# Mutations in an antibody Fv against a replicative DNA helicase

The target is the replicative DNA helicase of Spongiibacter: MSAPLYDEIHCLTLNLLRAAEGNDRKGEAKAFQALKALCADNADTEADHPLQWEALGDFSNNVEQAITAYETGLACAERAGLDEYIASLNFALAEVFAEQQDLARALTHAQRASELSEQLDDGKFAEAVSELVAQLEQATTEQ

The starting Fv, with heavy (HC) and light (LC) chains each numbered sequentially, is: VH: QVQLVQSGAEVKKPGASVKVSCKAFGYIFRGSSIHWVRQAPGQGLEWVGWIIYYYIGTNYAQKFQGRVTMTRDTSISTAYMELSRLRSDDTAVYYCARLPQFPNHLDIWGQGTMVTVSS VL: DIQMTQSPSSVSASVGDRVTIACRASESIDNYLNWYQQRPGKAPQLLIYAASSLQSGVPSRFSGSGSGTDFTLTINSLQPEDFATYYCQQSYSSAFTFGGGTKLEIK

Here is the predicted structure of the unmutated complex.
């Protein structure tokens, strides 16, 4: 299921990466604000899609902002039945909560991504999720 | 807690290439980058470059441009640095270090990989 | 690239002394300045970030100050484990640069 704003999102992500590669802090900040505005301006419209929320979370400098973006994208993906994005956003949330030492929520999200990965026929993603689940289970046992 | 574990020491001849691995145990957040820093014997720290962990994006110090390639395999949580056309002055310990997405400092370092280039 | 100049390159001091290490950037880096400690044979360890913020687990005898182009690391009441090399590093640019290092030796 393609994003209605795919080209705009893709361009903004490339601008973010190019600004970082060129050591252009102002350009990086400008591209991020444009991505944030794109997400906000199209929220709850026909142009809304989990892709832009995932990108916003991925480039956020603030953990609370990243979680909010990923949760917003996840809700969007669930309403639209977009299993690939549901899996990807659960994986992203699992990673964030793991870094925040919230192992219970991290494991919950990782297990949800794992369940969906079995249906998506994406072996590389399934391997990444399986490794994260194993690491989280080990960390939980050691607590 | 995140740990970065690097591949073992390497001895190479001039003109060869070396590929050093850096495997993350624990979590590497999607917007994090892996930085490579080297230190020649008795010398200071020298930044080599970075790679963003989940997107294709790299930045190399100008002195290494054209000789260094950084890659990663997110399915096994591993980043790589390959340095080609090795010279004796590339002899150094090569460190990988994490730049987490939210704090902007190198908080977790690998143990270092000694690369010796001798004829 | 942003050049980072540390001074002095080495310092001899005794346990209990106060030592100050300077770091100067070739252009303003606001407070995007980090300090690392490296003991012989070990990887560097973060001491201070954002010019003056102590990393978790770092003793309070370490302090950092400065903004813009001029920065200082101060070590009060030196301990035997503080004899190491210290590096400043700017994170203002995504192409990081380190100072040349300051080796702190026992007198």
């Amino acid at each position: 299921m393609s994003a209605p704003l795919y080209d705009e999102i893709h361009c903004l992500t490339l601008n973010l990466l190019r600004a970082a590669e060129g050591n252009d802090r102002k350009g990086e900040a400008k591209a991020f604000q444009a991505l944030k505005a794109l997400c906000a301006d199209n929220a709850d419209t026909e142009a809304d899609h989990p892709l832009q929320w995932e990108a916003l979370g991925d480039f956020s400098n603030n953990v609370e902002q990243a979680i909010t973006a990923y949760e917003t994208g996840l809700a969007c993906a669930e309403r639209a039945g977009l299993d690939e994005y549901i899996a990807s956003l659960n994986f992203a949330l699992a990673e964030v909560f793991a870094e925040q030492q919230d192992l219970a929520r991290a494991l919950t999200h990782a297990q949800r991504a794992s369940e969906l990965s079995e249906q998506l026929d994406d072996g590389k993603f399934a391997e990444a999720v399986s490794e994260l689940v194993a690491q989280l289970e080990q960390a939980t046992t050691e607590q | 807690q995140v740990q970065l574990v690097q591949s073992g020491a390497e001895v190479k001849k001039p003109g060869a290439s070396v590929k050093v691995s850096c495997k993350a145990f624990g979590y590497i957040f999607r917007g994090s980058s892996i930085h490579w820093v080297r230190q020649a014997p008795g010398q200071g720290l020298e930044w080599v470059g970075w790679i963003i962990y989940y997107y294709i994006g790299t930045n190399y110090a100008q002195k290494f441009q054209g000789r260094v390639t950084m890659t990663r395999d997110t399915s096994i949580s591993t980043a790589y640095m390959e340095l080609s056309r090795l010279r004796s002055d590339d002899t150094a310990v090569y460190y990988c270090a994490r730049l987490p997405q939210f704090p902007n400092h190198l908080d977790i370092w690998g143990q270092g990989t000694m690369v010796t280039v001798s004829s | 690239d942003i050049q980072m100049t540390q001074s002095p390159s080495s310092v001899s001091a005794s346990v209990g002394d106060r030592v100050t290490i300077a770091c100067r950037a070739s252009e303003s880096i606001d407070n995007y300045l980090n300090w690392y400690q490296q003991r012989p044979g070990k990887a560097p360890q973060l001491l201070i970030y954002a010019a003056s913020s102590l990393q978790s687990g770092v003793p309070s005898r370490f302090s950092g100050s400065g903004s813009g182009t001029d920065f200082t690391l101060t070590i009060n009441s030196l301990q035997p484990e503080d004899f190491a090399t210290y590096y400043c590093q700017q994170s203002y640019s995504s192409a990081f640069t380190f100072g040349g290092g300051t080796k702190l030796e026992i007198k």

Every structure and binding outcome here comes from prediction rather than measurement.

## HC N59→F and LC Y92→E

With HC N59→F in CDR-H2 and LC Y92→E in CDR-L3, predicted affinity diminishes relative to the starting design. Neither molecule can be placed reliably on the target, so contacts offer no explanation. The starting design remains the parent, the best design so far, from which each variant is made.

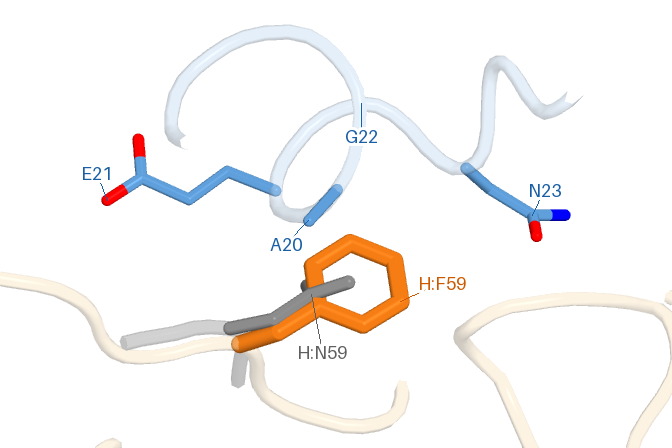
HC N59→F near target A20, E21, G22 and N23, with the old side chain gray, the new one orange and target residues blue. In every panel, a dashed line is a polar contact in that particular model; the text counts only contacts that most of the models share.

## HC Y54→R and HC G57→R

This double arginine variant of CDR-H2 is predicted to bind worse than the parent. Its binding mode is uncertain, but added positive charge alone appears insufficient, even against an acidic target. Both mutations are discarded.

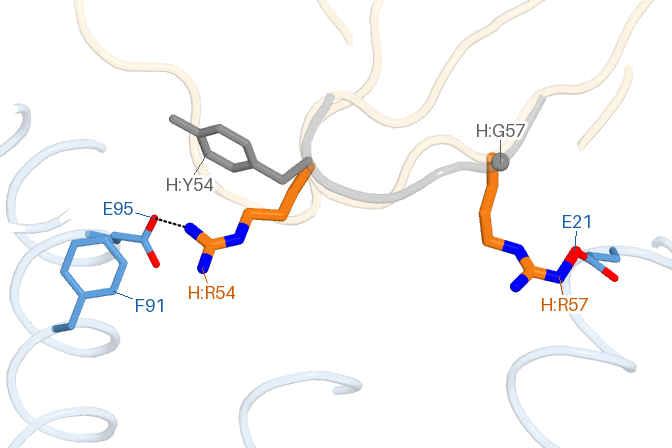
HC Y54→R and G57→R with target E21, F91 and E95, the parent overlaid on the new pose.

## HC G26→Q and HC Y27→R

Weaker binding is computed for this CDR-H1 pair. The loop gives up a flexible glycine and an aromatic ring, but without a dependable model of the complex, neither loss can be blamed. The parent is unchanged.

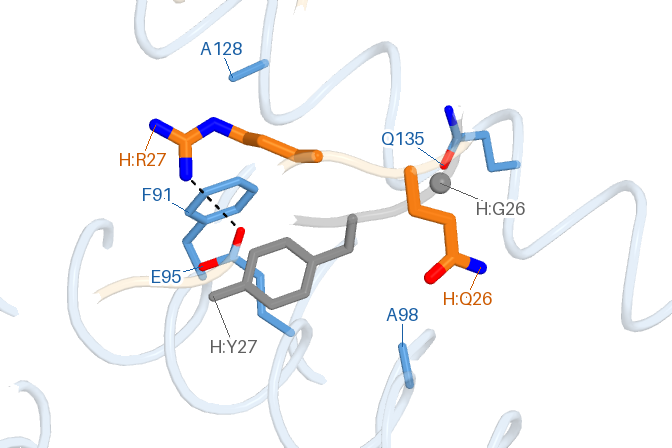
HC G26→Q and Y27→R with target F91, E95, A98 and Q135, the parent overlaid on the new pose.

## HC F29→T and LC S52→T

Together, these mutations make the Fv bind more tightly in the model. A credible pose now emerges, with HC T29 in CDR-H1 resting against target E95 and E99, while LC T52 in CDR-L2 makes no consistent contact. A small polar side chain plausibly suits those glutamates better than phenylalanine does, although neither mutation is tested alone. Both are carried forward.

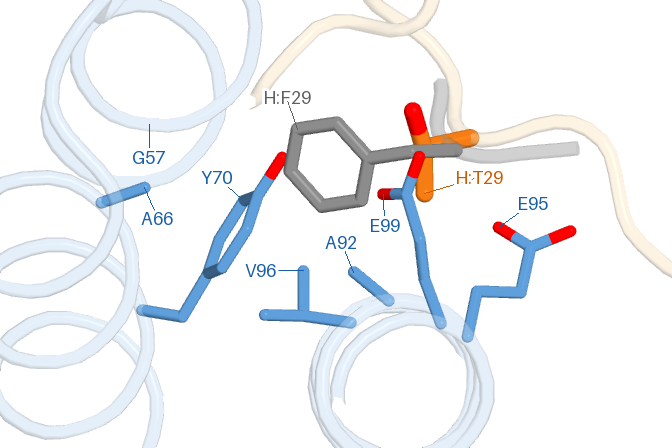
HC F29→T with target residues including A92, E95, V96 and E99.

## HC Y55→P and LC A95→D

The computed outcome of this pair is strongly negative for binding. In the parent, HC Y55 in CDR-H2 lies against target L17, D58 and F59 and hydrogen-bonds to D58, while the backbone of LC A95 in CDR-L3 bonds to target N23. The variant has no reliable pose. Proline lacks both the aromatic ring and the hydroxyl, and aspartate may disturb CDR-L3, so either could contribute. Neither is kept.

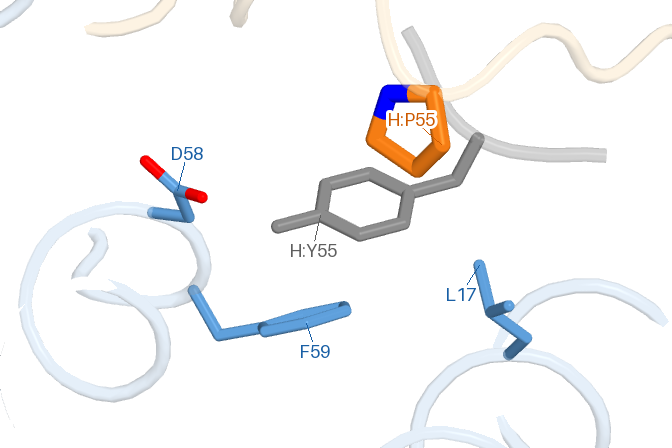
HC Y55→P with target L17, D58 and F59.

## HC I56→P

HC I56→P is expected to improve binding. Isoleucine at this CDR-H2 position only grazes target L17 and E21, and proline grazes E21 alone, so direct contacts do not explain the gain. Proline may instead stabilize a useful loop shape. This variant becomes the parent.

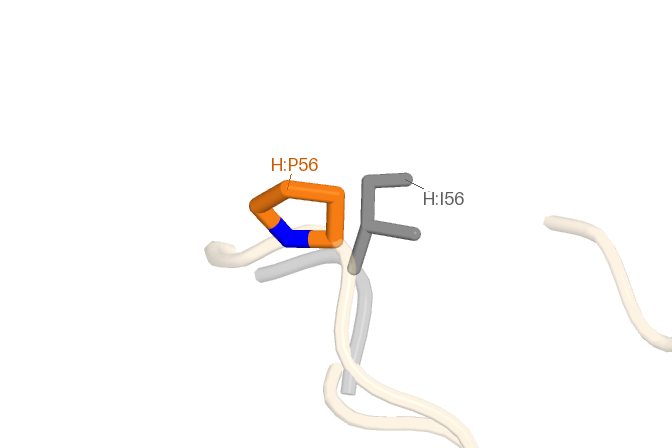
HC I56→P, with no target residue near enough to draw.

## LC D30→S

Predicted affinity falls with LC D30→S. Neither residue at this CDR-L1 position steadily engages the target, suggesting an indirect effect. Elsewhere, HC K23 loses its salt bridge to target E131, and HC Y27 and T29 lose packing against target L136 and V96, respectively. New contacts with target Q135 and S60 apparently do not compensate, and the aspartate stays.

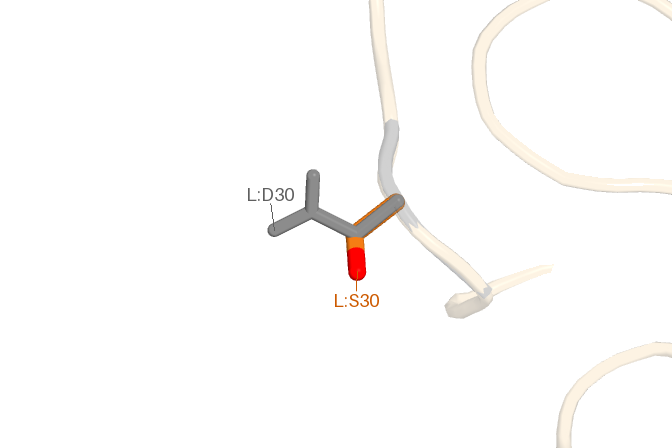
LC D30→S, with the parent overlaid on the new pose and no target residue within drawing range.

## HC Y27→Q, HC R30→P and LC Y32→I

This variant's modelled binding is far worse than the parent's. In CDR-H1, HC Y27 covers target A98, L132 and L136, whereas glutamine reaches only L132. HC R30 forms salt bridges with target E54 and D58 and hydrogen bonds with target S88, whereas proline merely brushes the surface. In CDR-L1, isoleucine loses the hydrogen bond and packing between LC Y32 and target R25. Any of these losses could matter, and all three mutations are dropped.

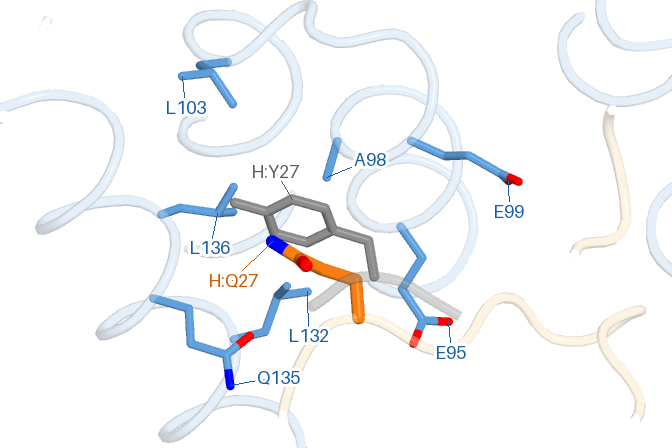
HC Y27→Q with target residues including A98, L132, Q135 and L136.

## HC T29→A, LC Y32→S and LC S94→V

These three mutations leave the Fv with much weaker predicted binding. In the parent, HC T29 meets target E95, V96 and E99, LC Y32 engages target R25, and LC S94 in CDR-L3 hydrogen-bonds to target A20 and N23. Shortening two side chains and removing the third's hydroxyl probably erodes these contacts, but the new pose is too uncertain to tell. The parent stands.

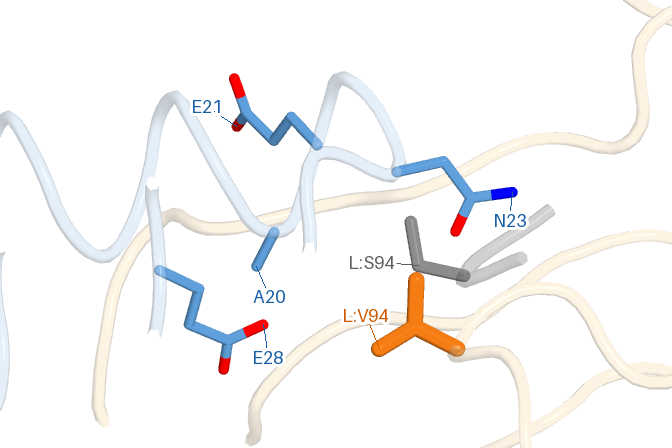
LC S94→V with target A20, E21, N23 and E28.

## HC I28→M

The computed effect of HC I28→M on binding is positive. Both side chains at this CDR-H1 position make only glancing contact with target E95, which leaves the benefit of the unbranched, more flexible methionine unexplained. The mutation is carried forward.

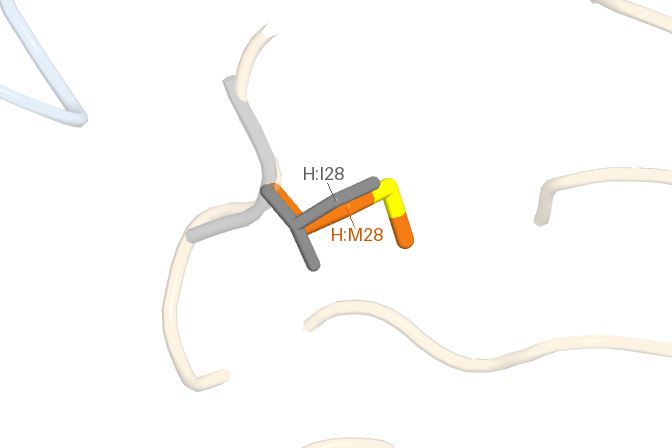
HC I28→M, with no target residue close enough to show.

## HC G57→A, HC Q101→R and LC Y92→D

This combination is expected to weaken binding greatly. HC Q101 in CDR-H3 hydrogen-bonds to the target backbone at G57, D58 and S60. Arginine loses the last of these while reaching target Y70 and E99. LC D92 replaces a backbone hydrogen bond to target R25 with packing and a salt bridge, and HC A57 loses glycine's marginal contact with target E21.

The pose also shifts, and CDR-H1 gives up packing on target V96, A98 and L136 for contacts with F91, E95 and E131. That rearrangement may outweigh the new polar interactions. The variant is set aside.

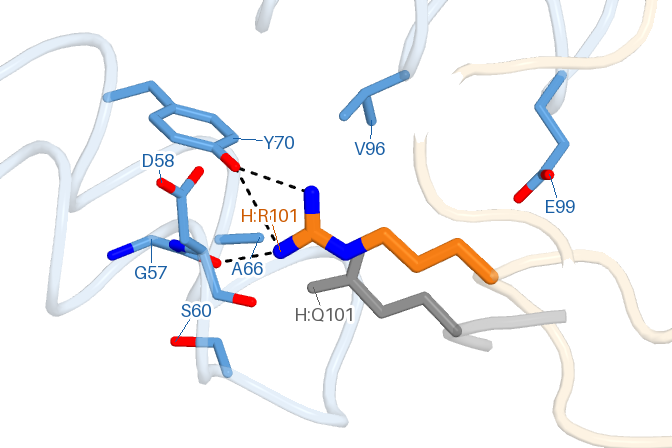
HC Q101→R with target residues including G57, D58, S60, Y70 and E99.

## HC I52→L and LC S94→Y

Predicted affinity improves over the parent with this pair. LC S94 hydrogen-bonds to target A20 and N23. The larger tyrosine keeps the backbone bond to N23, lies across target A20, N23, R25 and E28, and hydrogen-bonds to the last two. HC residue 52 in CDR-H2 only skims target L17, before and after. The contacts change most around the tyrosine, but this variant cannot apportion the gain. Both mutations enter the parent.

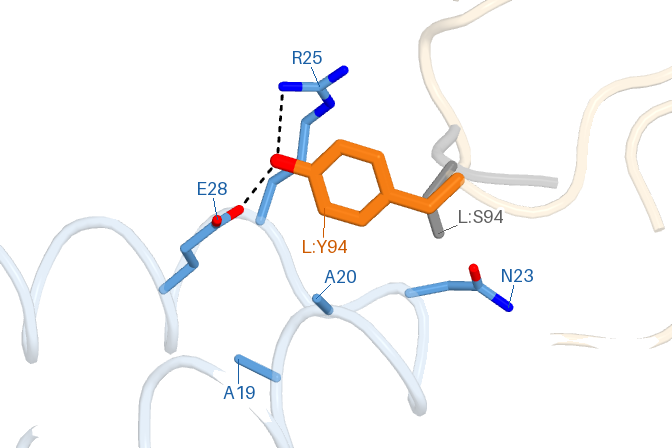
LC S94→Y with target A19, A20, N23, R25 and E28.

## HC G31→H and HC Y55→K

This variant is predicted to bind far worse than the parent. HC H31 in CDR-H1 gains packing and a hydrogen bond with target D58, which glycine scarcely reaches. HC K55, however, loses all of tyrosine's contacts with target T13, L17, D58 and F59, and HC Y27 again leaves target A98 and L136. A flexible, charged lysine is probably a poor substitute for a ring on this partly hydrophobic patch, though histidine may also crowd the site. Neither is retained.

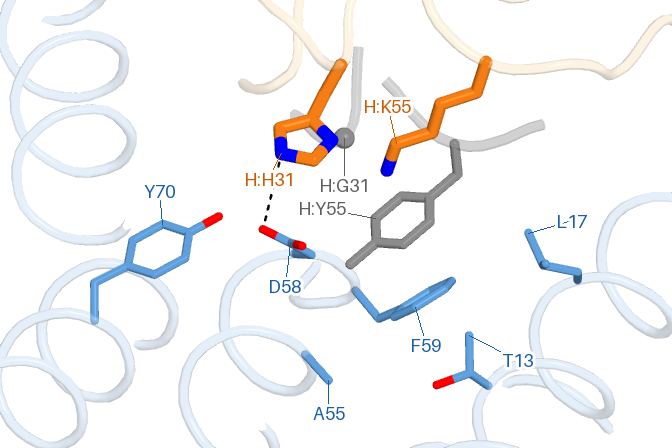
HC Y55→K and G31→H with target residues including T13, L17, D58 and F59.

## LC Y94→S

Essentially unaltered binding is computed for this reversion. Serine gives up tyrosine's packing and its bonds to target R25 and E28, but hydrogen-bonds to target A20 and N23. The larger footprint therefore seems to add little, which points to HC I52→L as the likelier source of the earlier gain, despite its slight contact. The parent keeps LC Y94.

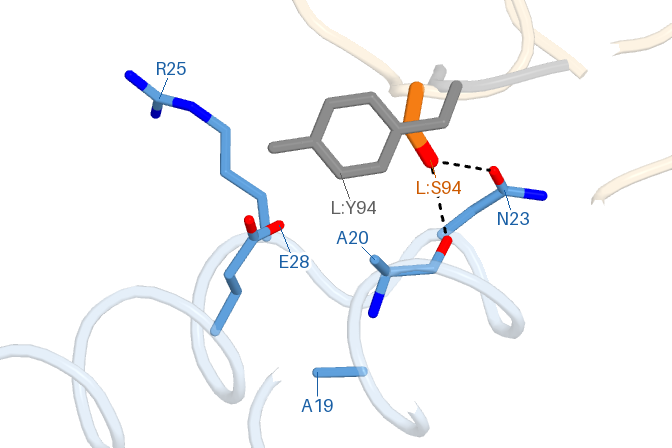
LC Y94→S with target A19, A20, N23, R25 and E28.

## HC Y53→H, HC G57→A and HC P103→G

In the model, these mutations strengthen the Fv's hold on the target. HC A57 now sits against target L17 and E21, where glycine only grazes E21. HC positions 53 in CDR-H2 and 103 in CDR-H3 make no lasting contact before or after, but may influence loop shape. The added methyl group could help, yet the same alanine makes no steady contact in the variant containing HC Q101→R, so any benefit probably depends on context. All three are kept.

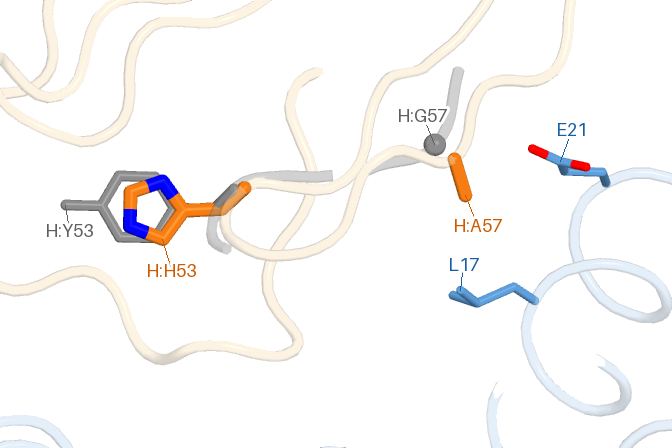
HC G57→A and Y53→H with target L17 and E21.

## The resulting design and the target's preferences

The best design combines HC I28→M, F29→T, I52→L, Y53→H, I56→P, G57→A and P103→G with LC S52→T and S94→Y. It is predicted to bind far better than the starting Fv, through a confidently modelled interface.

Its sequence is: VH: QVQLVQSGAEVKKPGASVKVSCKAFGYMTRGSSIHWVRQAPGQGLEWVGWILHYYPATNYAQKFQGRVTMTRDTSISTAYMELSRLRSDDTAVYYCARLPQFGNHLDIWGQGTMVTVSS VL: DIQMTQSPSSVSASVGDRVTIACRASESIDNYLNWYQQRPGKAPQLLIYAATSLQSGVPSRFSGSGSGTDFTLTINSLQPEDFATYYCQQSYSYAFTFGGGTKLEIK

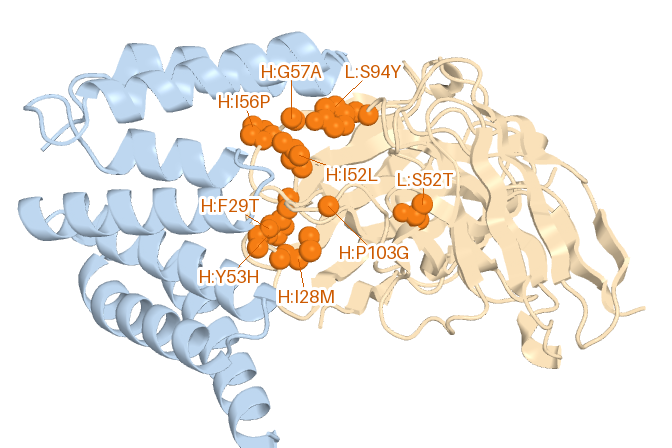
The whole final complex, with the target pale blue, the binder pale orange and side chains that differ from the start as orange spheres.

The predictions favor aromatic rings on the target's hydrophobic patches: HC Y27 against A98, L132 and L136, HC Y55 against L17 and F59, and the untested HC F102 against V63, A66 and V96. They favor positive charge where it has a partner, as HC R30 has in target E54 and D58, and HC R98 in target E99. Small side chains suit HC 29 and 57, proline suits HC 56, leucine appears to suit HC 52, and glutamine at HC 101 bonds to the target backbone. CDR-L3 holds target N23 and R25 largely through its own backbone, with either serine or tyrosine accepted at LC 94.

The predictions disfavor LC D30→S and combinations that remove the rings of HC Y27, HC Y55 or LC Y32, replace HC R30 or Q101, or introduce acids into CDR-L3, although those substitutions are never tested singly.